# Fitting a helical minibinder to a hydrophobic face of SapB

The site on SapB, a peptide transport system permease protein from Salmonella enterica I, poses a problem of mixed chemistry. Its strands expose methionines, leucines and other nonpolar side chains, while adjoining loops present polar groups. A binder must cover the first without leaving the second buried and unpaired.

Target sequence: MGYKASAMGKWSTAIGSYSQSTGDSSLALGVKSVSAGDRAIAMGASSSASGSYSMAMGVYANSSGAKSVALGYKSVASGATSSALGYQATASGDDSAAFGNGAKAIGTNSVALGSGSVAQEDNSVAVGNSTTQRQITYVAKGDIAPLRGRHRHLQ

Starting 68-residue binder: DEALRRVIEILEELNELVNSGNLELETFSPVREEADELYAEYPDYPHVQTLVDAMDAIEAVLRMAASQ

A model of the two together, with the target as the first chain:
């Protein structure tokens, strides 16, 4: 507990000054942390877990998407079932995943992999951005991809 | 209470891994095992249930990251 800590959800816990736990079975741990989603966890100063079943861990981490996970300082997971892992990683697309410092997964069902990577388009994987480009090595021969061969002209 | 204290301790261990950039499947596994042990002792305690849900979610994220 702490000064003006408020645990209002059924089976909720708020620890830290000005912390608020309003979701049922939710945990808010840290000064000004907010856990408003049911079964949500917010840990870290000013962290916020407002999505149901969401988890925000890190100072200023924010998980507002249902079932979203934001781990790291200022990480943001606002898409439903999105995941942001890393310092300032952002996953705003539904079903998106951002892995790496400053990675941004914006498109629906997108993956941004590696520091600074930006996945703008739906259903895409980005391993870099317009100024930081990465090679992908040691890729085994894979099964047929939708764009292989004849699908090129559909772009 | 004892169950809540252990939940918070497990989350603090996880938080250390997050802050150090050392959160991977291998380093997460001991934290997950501690959560599973706690669930075996307190399966009906809501904070332990919330903890296990979080562990499931984190493991899924880490497996996705490892498979990329």
């Amino acid at each position: 507990m702490g000064y003006k800590a408020s645990a209002m959800g059924k089976w909720s816990t708020a620890i830290g000054s000005y912390s608020q736990s309003t979701g049922d079975s939710s945990l808010a741990l840290g000064v000004k942390s907010v856990s408003a989603g049911d079964r949500a966890i917010a840990m870290g100063a000013s962290s916020s877990a407002s999505g149901s079943y969401s988890m925000a861990m890190g100072v200023y981490a924010n998980s507002s998407g249902a079932k979203s996970v934001a781990l790291g300082y200022k990480s943001v997971a606002s898409g439903a079932t999105s995941s942001a892992l890393g310092y300032q990683a952002t996953a705003s697309g539904d079903d998106s995943a951002a892995f790496g410092n400053g990675a941004k997964a914006i498109g629906t069902n997108s993956v941004a992999l590696g520091s600074g990577s930006v996945a703008q388009e739906d259903n895409s994987v980005a391993v870099g951005n317009s100024t930081t480009q990465r090679q992908i090595t040691y890729v085994a021969k894979g099964d047929i991809a939708p764009l292989r061969g004849r699908h090129r002209h559909l772009q | 209470d004892e169950a809540l204290r252990r939940v918070i301790e497990i989350l603090e261990e996880l938080n250390e891994l997050v802050n150090s950039g050392n959160l991977e499947l291998e380093t997460f596994s001991p934290v997950r095992e501690e959560a599973d042990e706690l669930y075996a002792e307190y399966p009906d305690y809501p904070h332990v249930q919330t903890l296990v849900d979080a562990m499931d979610a984190i493991e899924a994220v880490l497996r996705m990251a490892a498979s990329q």

All structures and effects are computed rather than measured, with each outcome reflecting how a structure prediction model rates the interface. Each variant carries binder substitutions made on the incumbent, the best design so far.

## 1. L11V/D53Q

Binder L11, in helix 1, rests on target I41 and M43, while D53, in helix 3, forms a salt bridge with target R39 and touches Y53. Predicted affinity decreases, and no reliable pose emerges. Shorter nonpolar reach and the lost charge may both contribute.

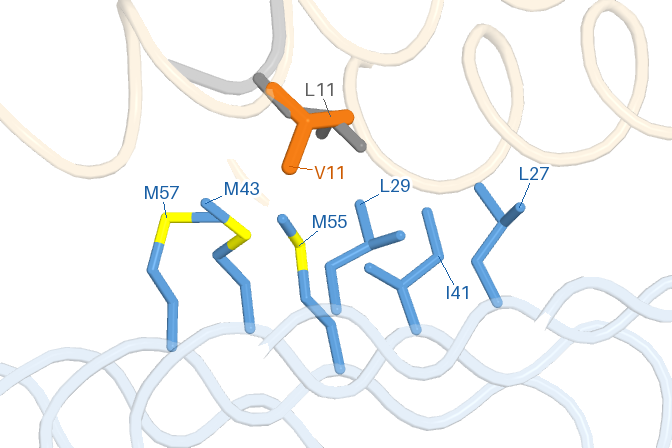
L11V near target I41 and M43, with the old side chain gray, the new one orange and target residues blue. Only one of the repeated predictions is pictured each time, with dashes for its possible hydrogen bonds; the discussion ignores those that don't recur across predictions.

## 2. L4A/D53A

Binder L4 grazes target T13 and L27, and D53 pairs with target R39. Again, predicted affinity decreases. Neither alanine holds a steady contact, and binder T50 loses its hydrogen bond to target S25. Both variants so far remove the salt bridge, suggesting a shared cause without isolating it.

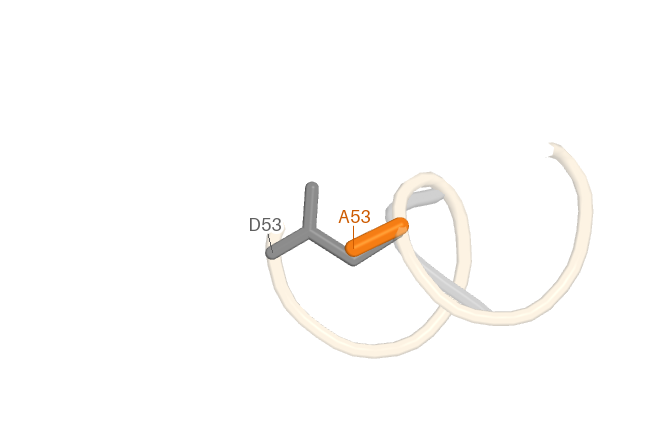
D53A, with the old binder laid onto the new pose and no target residue close enough to draw.

## 3. N15I/V18W

In helix 1, N15 lies against target M43 and M57, and V18 against target M57 and L71. Predicted affinity decreases sharply. The binder cannot be placed with confidence; tryptophan may be too bulky here, or branched isoleucine may fit poorly.

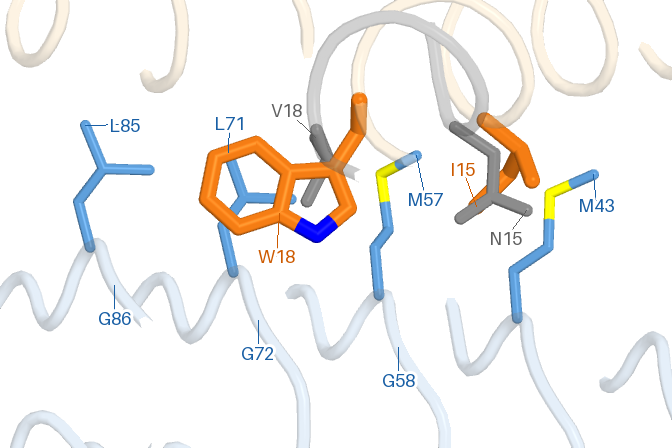
N15I/V18W near target M43, M57 and L71.

## 4. P46I/V61A

At opposite ends of helix 3, P46 contacts target W11, and V61 meets target S83 and F99. The result is a decrease in predicted affinity. I46 lies against target S25 and R39 instead, A61 touches target L85 and F99, and binder Y45 leaves target W11. Uncovering that tryptophan is a plausible cost.

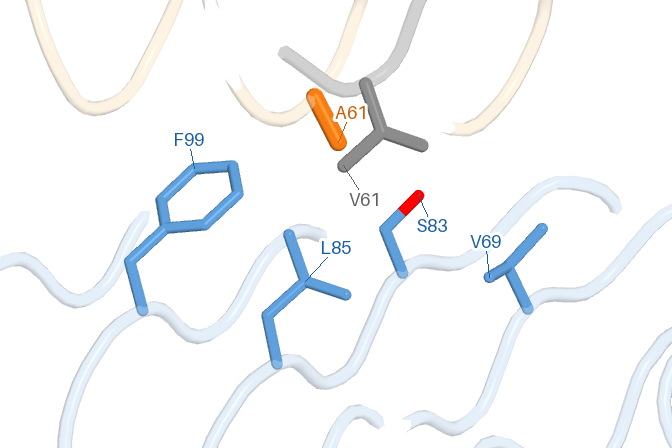
V61A among target V69, S83, L85 and F99.

## 5. N15M/H47R

Binder N15 sits on target M43 and M57. H47, early in helix 3, hydrogen-bonds to target T13 and the W11 backbone and touches S12, S25 and L27. Predicted affinity increases greatly, and this variant becomes the incumbent.

M15 keeps both methionine contacts and reaches target G58. R47 retains the hydrogen bonds, adds the target S12 backbone as a partner and lies against W11. A flexible nonpolar chain probably suits the methionine patch, while arginine can donate hydrogen bonds to exposed loop carbonyls. Their separate contributions are unresolved.

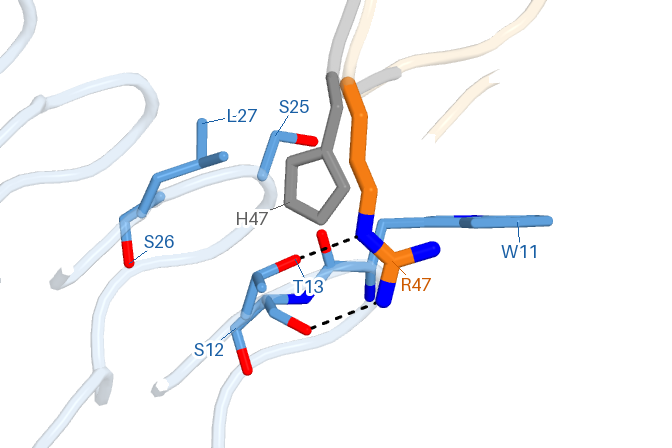
H47R beside target W11, S12 and T13.

## 6. E12K/M15N

Binder E12 touches target M43, and M15 spans target M43, M57 and G58. With this pair, predicted affinity decreases. K12 keeps its contact, but the restored asparagine no longer reaches target G58. This fits a preference for methionine, although the charge reversal may also matter.

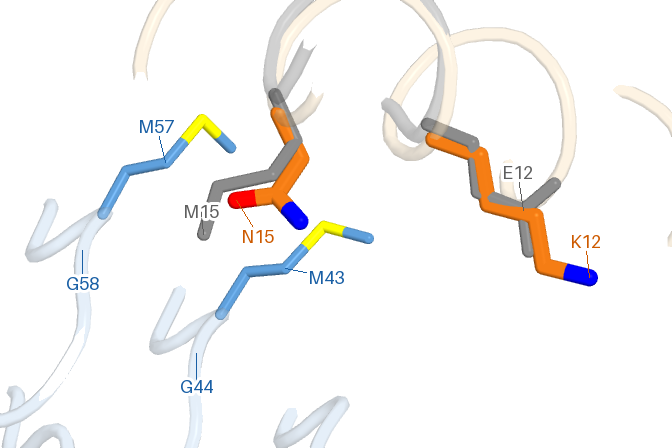
E12K/M15N near target M43, M57 and G58.

## 7. Y45D/R47N

Binder Y45, in a loop, and R47 both lean on target W11, and the arginine hydrogen-bonds along target W11 to T13. A large decrease in predicted affinity follows. D45 has no steady partner and N47 only brushes the surface, so the shorter side chains appear unable to hold this edge.

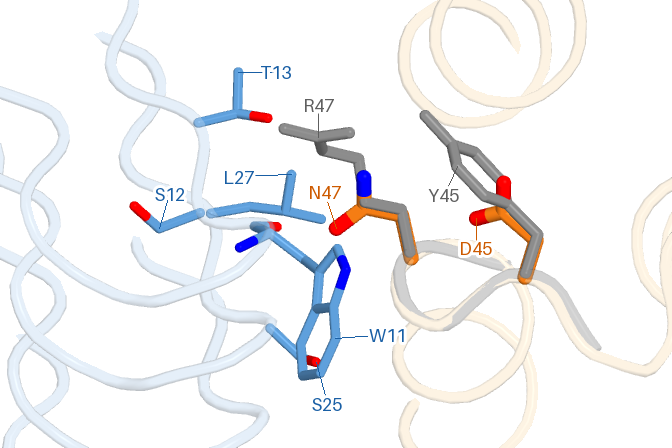
Y45D/R47N beside target W11, S12 and T13.

## 8. L4D/Q49R

Binder L4 rests on target T13, while Q49 lightly touches target R39. Predicted affinity decreases steeply, with no dependable pose. Possible causes are a partly buried carboxylate at position 4 and repulsion between the new arginine and target R39.

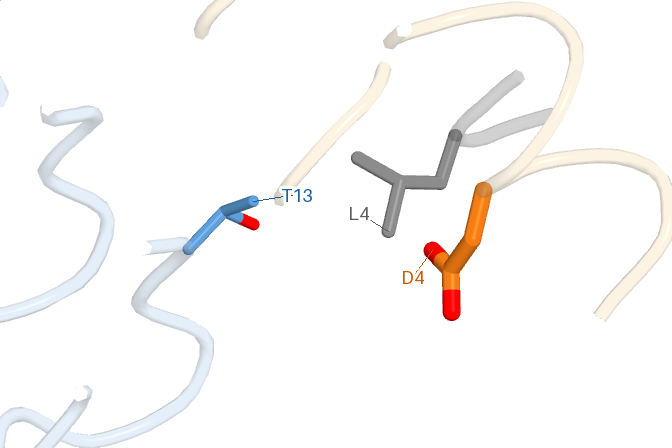
L4D next to target T13.

## 9. L23D/R47V/L62P/A65V

Binder L23 and L62 skim target L71 and L85, respectively; R47 bonds to target W11 through T13, and A65 meets target F99. Predicted affinity decreases greatly, and the pose is uncertain. Valine lacks arginine's side-chain hydrogen bonds, and proline probably disrupts helix 3.

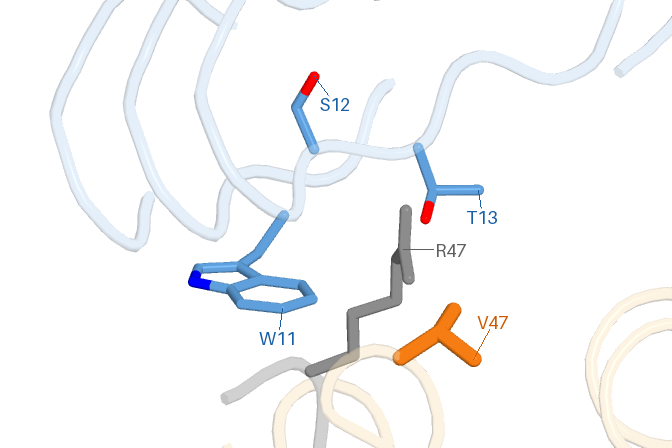
R47V beside target W11, S12 and T13.

## 10. P46Y/M64I

Binder P46 and M64 lie on the rings of target W11 and F99, respectively. There is a large decrease in predicted affinity. Y46 hydrogen-bonds to the target W11 backbone and touches S25 and R39, while I64 meets target L113. Binder L4, L11 and Y45 also lose contacts, so disturbed packing may outweigh the new bonding.

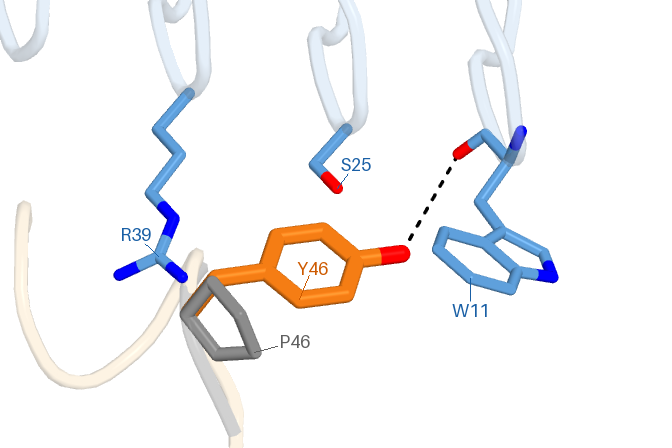
P46Y near target W11, S25 and R39, with the old binder laid onto the new pose.

## 11. I8F/L11I/Q49D/A57L

Binder I8 contacts target I15, and L11 covers target I41 and M43; Q49 and A57 graze target R39 and V69, respectively. Predicted affinity decreases sharply. No trustworthy pose is available, but the reshaped nonpolar side chains may keep the helices from seating on the strands.

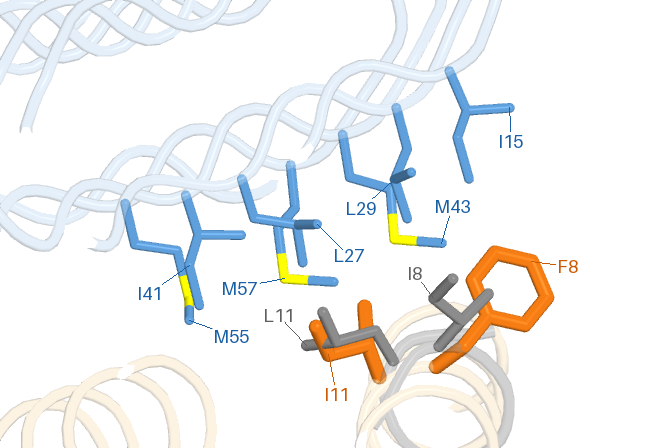
I8F/L11I near target I15, L29, I41 and M43.

## 12. Q49D/V52A/I58V/M64A

Along helix 3, Q49 brushes target R39, V52 has no steady partner, I58 meets target M55 and M64 meets target F99. Predicted affinity is essentially unchanged, and the incumbent stays. V58 and A64 keep those partners, and the D49 backbone hydrogen-bonds to target R39. Smaller side chains seem sufficient at 58 and 64.

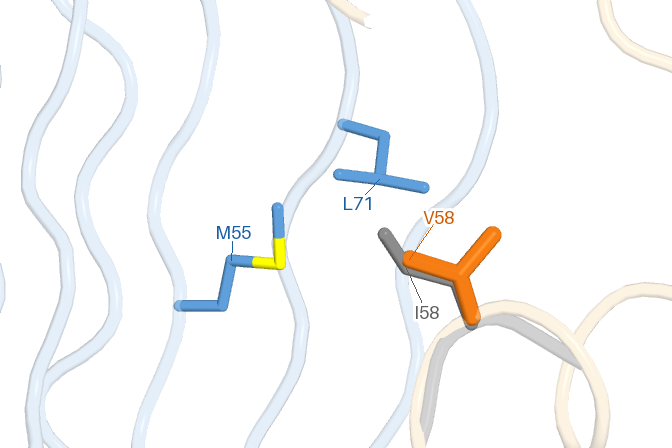
I58V beside target M55 and L71.

## 13. Y39K/A57Q

Binder Y39, in helix 2, makes no steady target contact, and A57 only just reaches target V69. Predicted affinity increases, and both substitutions are carried forward. Q57 hydrogen-bonds to the backbone of target Y53 and K67, while K39 stays off the interface. An amide reaching these loops is a plausible benefit, though an indirect effect of K39 cannot be excluded.

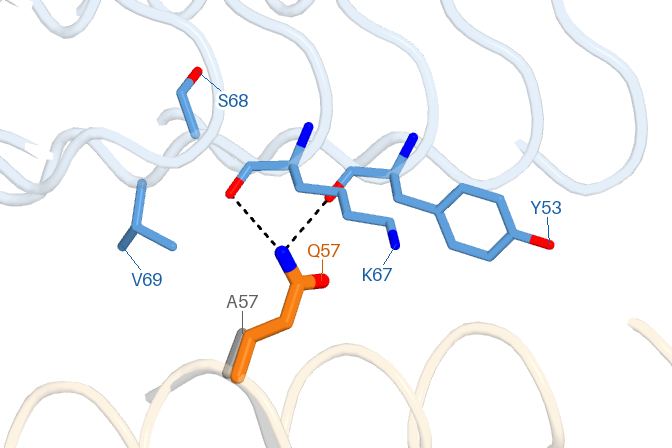
A57Q among target Y53, K67, S68 and V69.

## 14. L11F/Q57M

Binder L11 sits on target I41 and M43, and Q57 bonds to target Y53 and K67. Here predicted affinity decreases greatly. F11 trades target I41 for L27, and the new methionine touches target S54 and M55 without hydrogen bonding. Binder L4, E12 and V18 lose contacts, suggesting that added bulk unsettles helix 1.

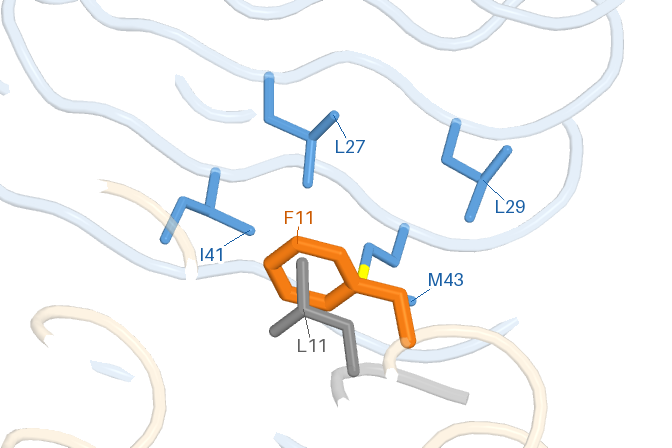
L11F among target L27, L29, I41 and M43.

## 15. L4N/M15F/Q57K/I58W

Binder L4 touches target T13, M15 covers target M43, M57 and G58, Q57 bonds to target loop backbone, and I58 meets target M55. The decrease in predicted affinity is large, and the placement is unreliable. The aromatic replacements may overcrowd the methionine patch.

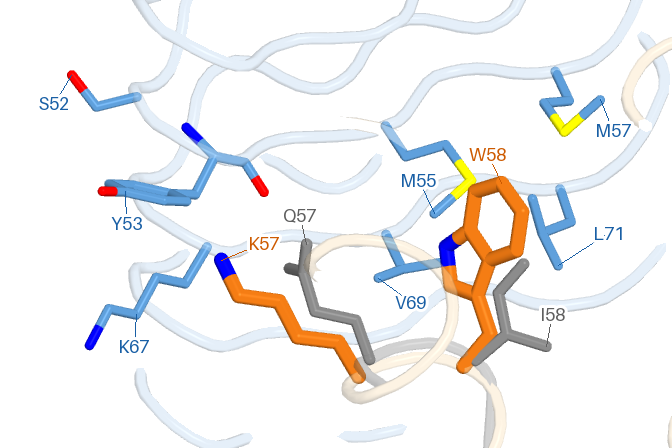
Q57K/I58W near target Y53, M55 and K67, with the variant laid onto the earlier design's pose.

## 16. E12I/T50S

Binder E12 contacts target M43, while T50 hydrogen-bonds to the target S25 backbone and nestles against L27, R39 and I41. Predicted affinity decreases steeply. The pose shifts: I12 scarcely reaches target M43, S50 bonds to the target R39 backbone, and binder residues 45 to 47 lose their packing against target W11. Threonine's methyl group may help to position helix 3.

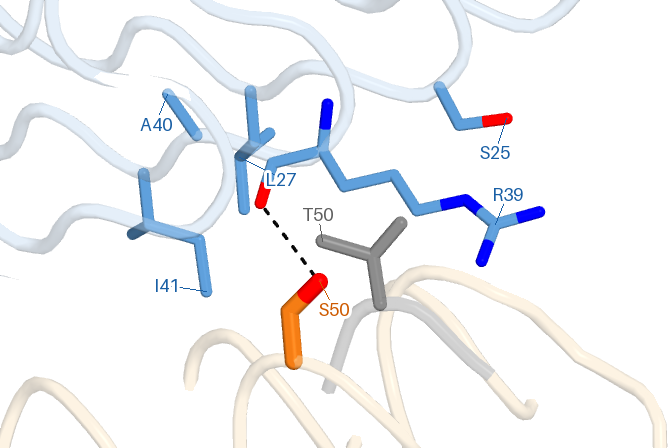
T50S among target S25, L27, R39 and I41.

## 17. D1S/S29A/V52S/I58V

Binder D1, S29 and V52 lack steady target contacts, and I58 rests on target M55. An increase in predicted affinity makes this variant the incumbent.

V58 keeps its partner, and the other substituted residues remain off the interface. Binder V18 gains contact with target M57, Q57 with target V69, and the Q49 backbone with target R39, while V61 leaves target F99. Subtle reseating is possible, but the contacts give no clear explanation, and I58V also appears in the neutral variant 12.

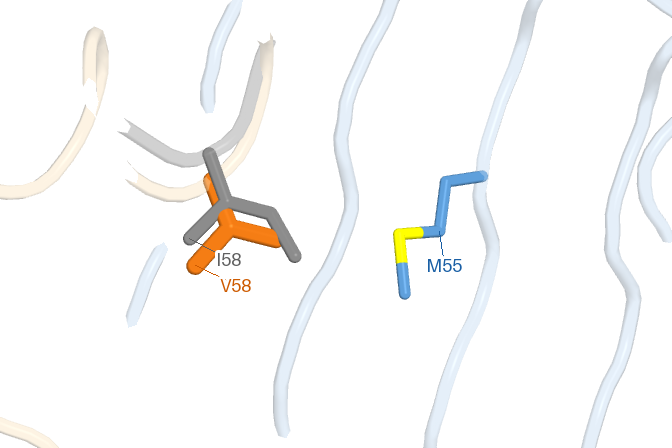
I58V next to target M55.

## 18. E12D/Q57G

Binder E12 lies on target M43, and Q57 now bonds to the target Y53 backbone and touches V69. Predicted affinity holds about level, so the incumbent is retained. D12 and G57 only graze target M43 and V69, respectively. The glutamine's contacts therefore appear dispensable in this background.

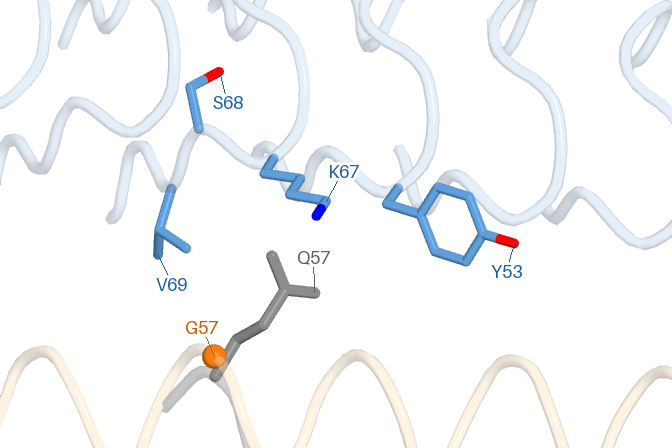
Q57G near target Y53, K67, S68 and V69.

## 19. L11E/L14K

Binder L11 covers target I41 and M43, and L14 covers target M57. Predicted affinity decreases sharply. E11 lies against target L27 and M43, K14 stays on target M57, and binder A54 loses target M55. Stripping water from charged groups on a nonpolar surface is the likely penalty.

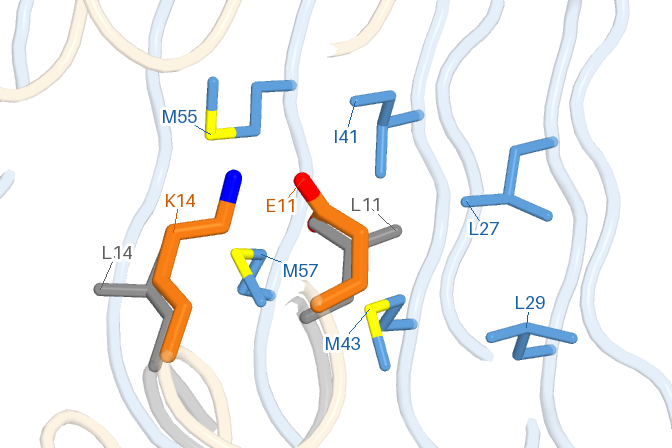
L11E/L14K near target L27, I41, M43 and M57.

## The best design and what the target favors

Variant 17 is the best overall, with predicted affinity far above that of the start. It carries D1S/N15M/S29A/Y39K/H47R/V52S/A57Q/I58V.

Final sequence: SEALRRVIEILEELMELVNSGNLELETFAPVREEADELKAEYPDYPRVQTLSDAMDQVEAVLRMAASQ

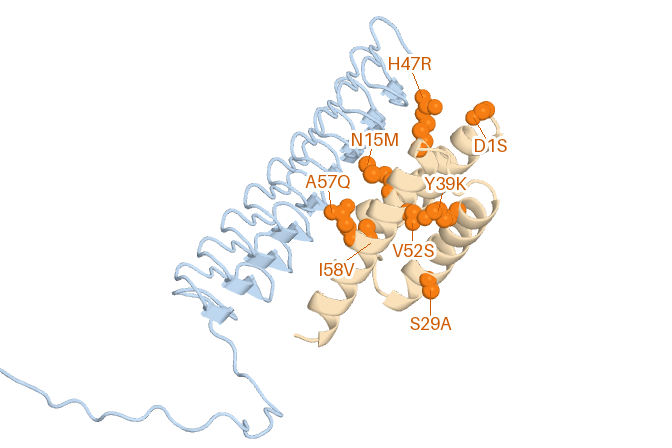
The final complex, with the target pale blue, the binder pale orange and side chains that differ from the start as orange spheres.

Because substitutions always come in groups, preferences at single positions are inferences. On helix 1, the predictions favor medium-sized nonpolar side chains, with L11, L14, M15 and V18 covering target I41, M43, M57 and L71.

Around the start of helix 3, they favor a mix of packing and polar bonds. Binder Y45 and P46 cover target W11, R47 provides a long hydrogen-bond donor for target W11 to T13, T50 both packs and bonds to target S25, and D53 offers a negative charge to target R39. Further along, compact A54, V58, V61 and A65 suit the surface running from target M55 to F99. Binder position 57 accepts glutamine or glycine, and position 64 tolerates alanine.

The predictions disfavor variants that put charges or aromatic bulk on the methionine patch, shorten binder R47 or T50, neutralize D53, replace P46 or introduce proline deep into helix 3.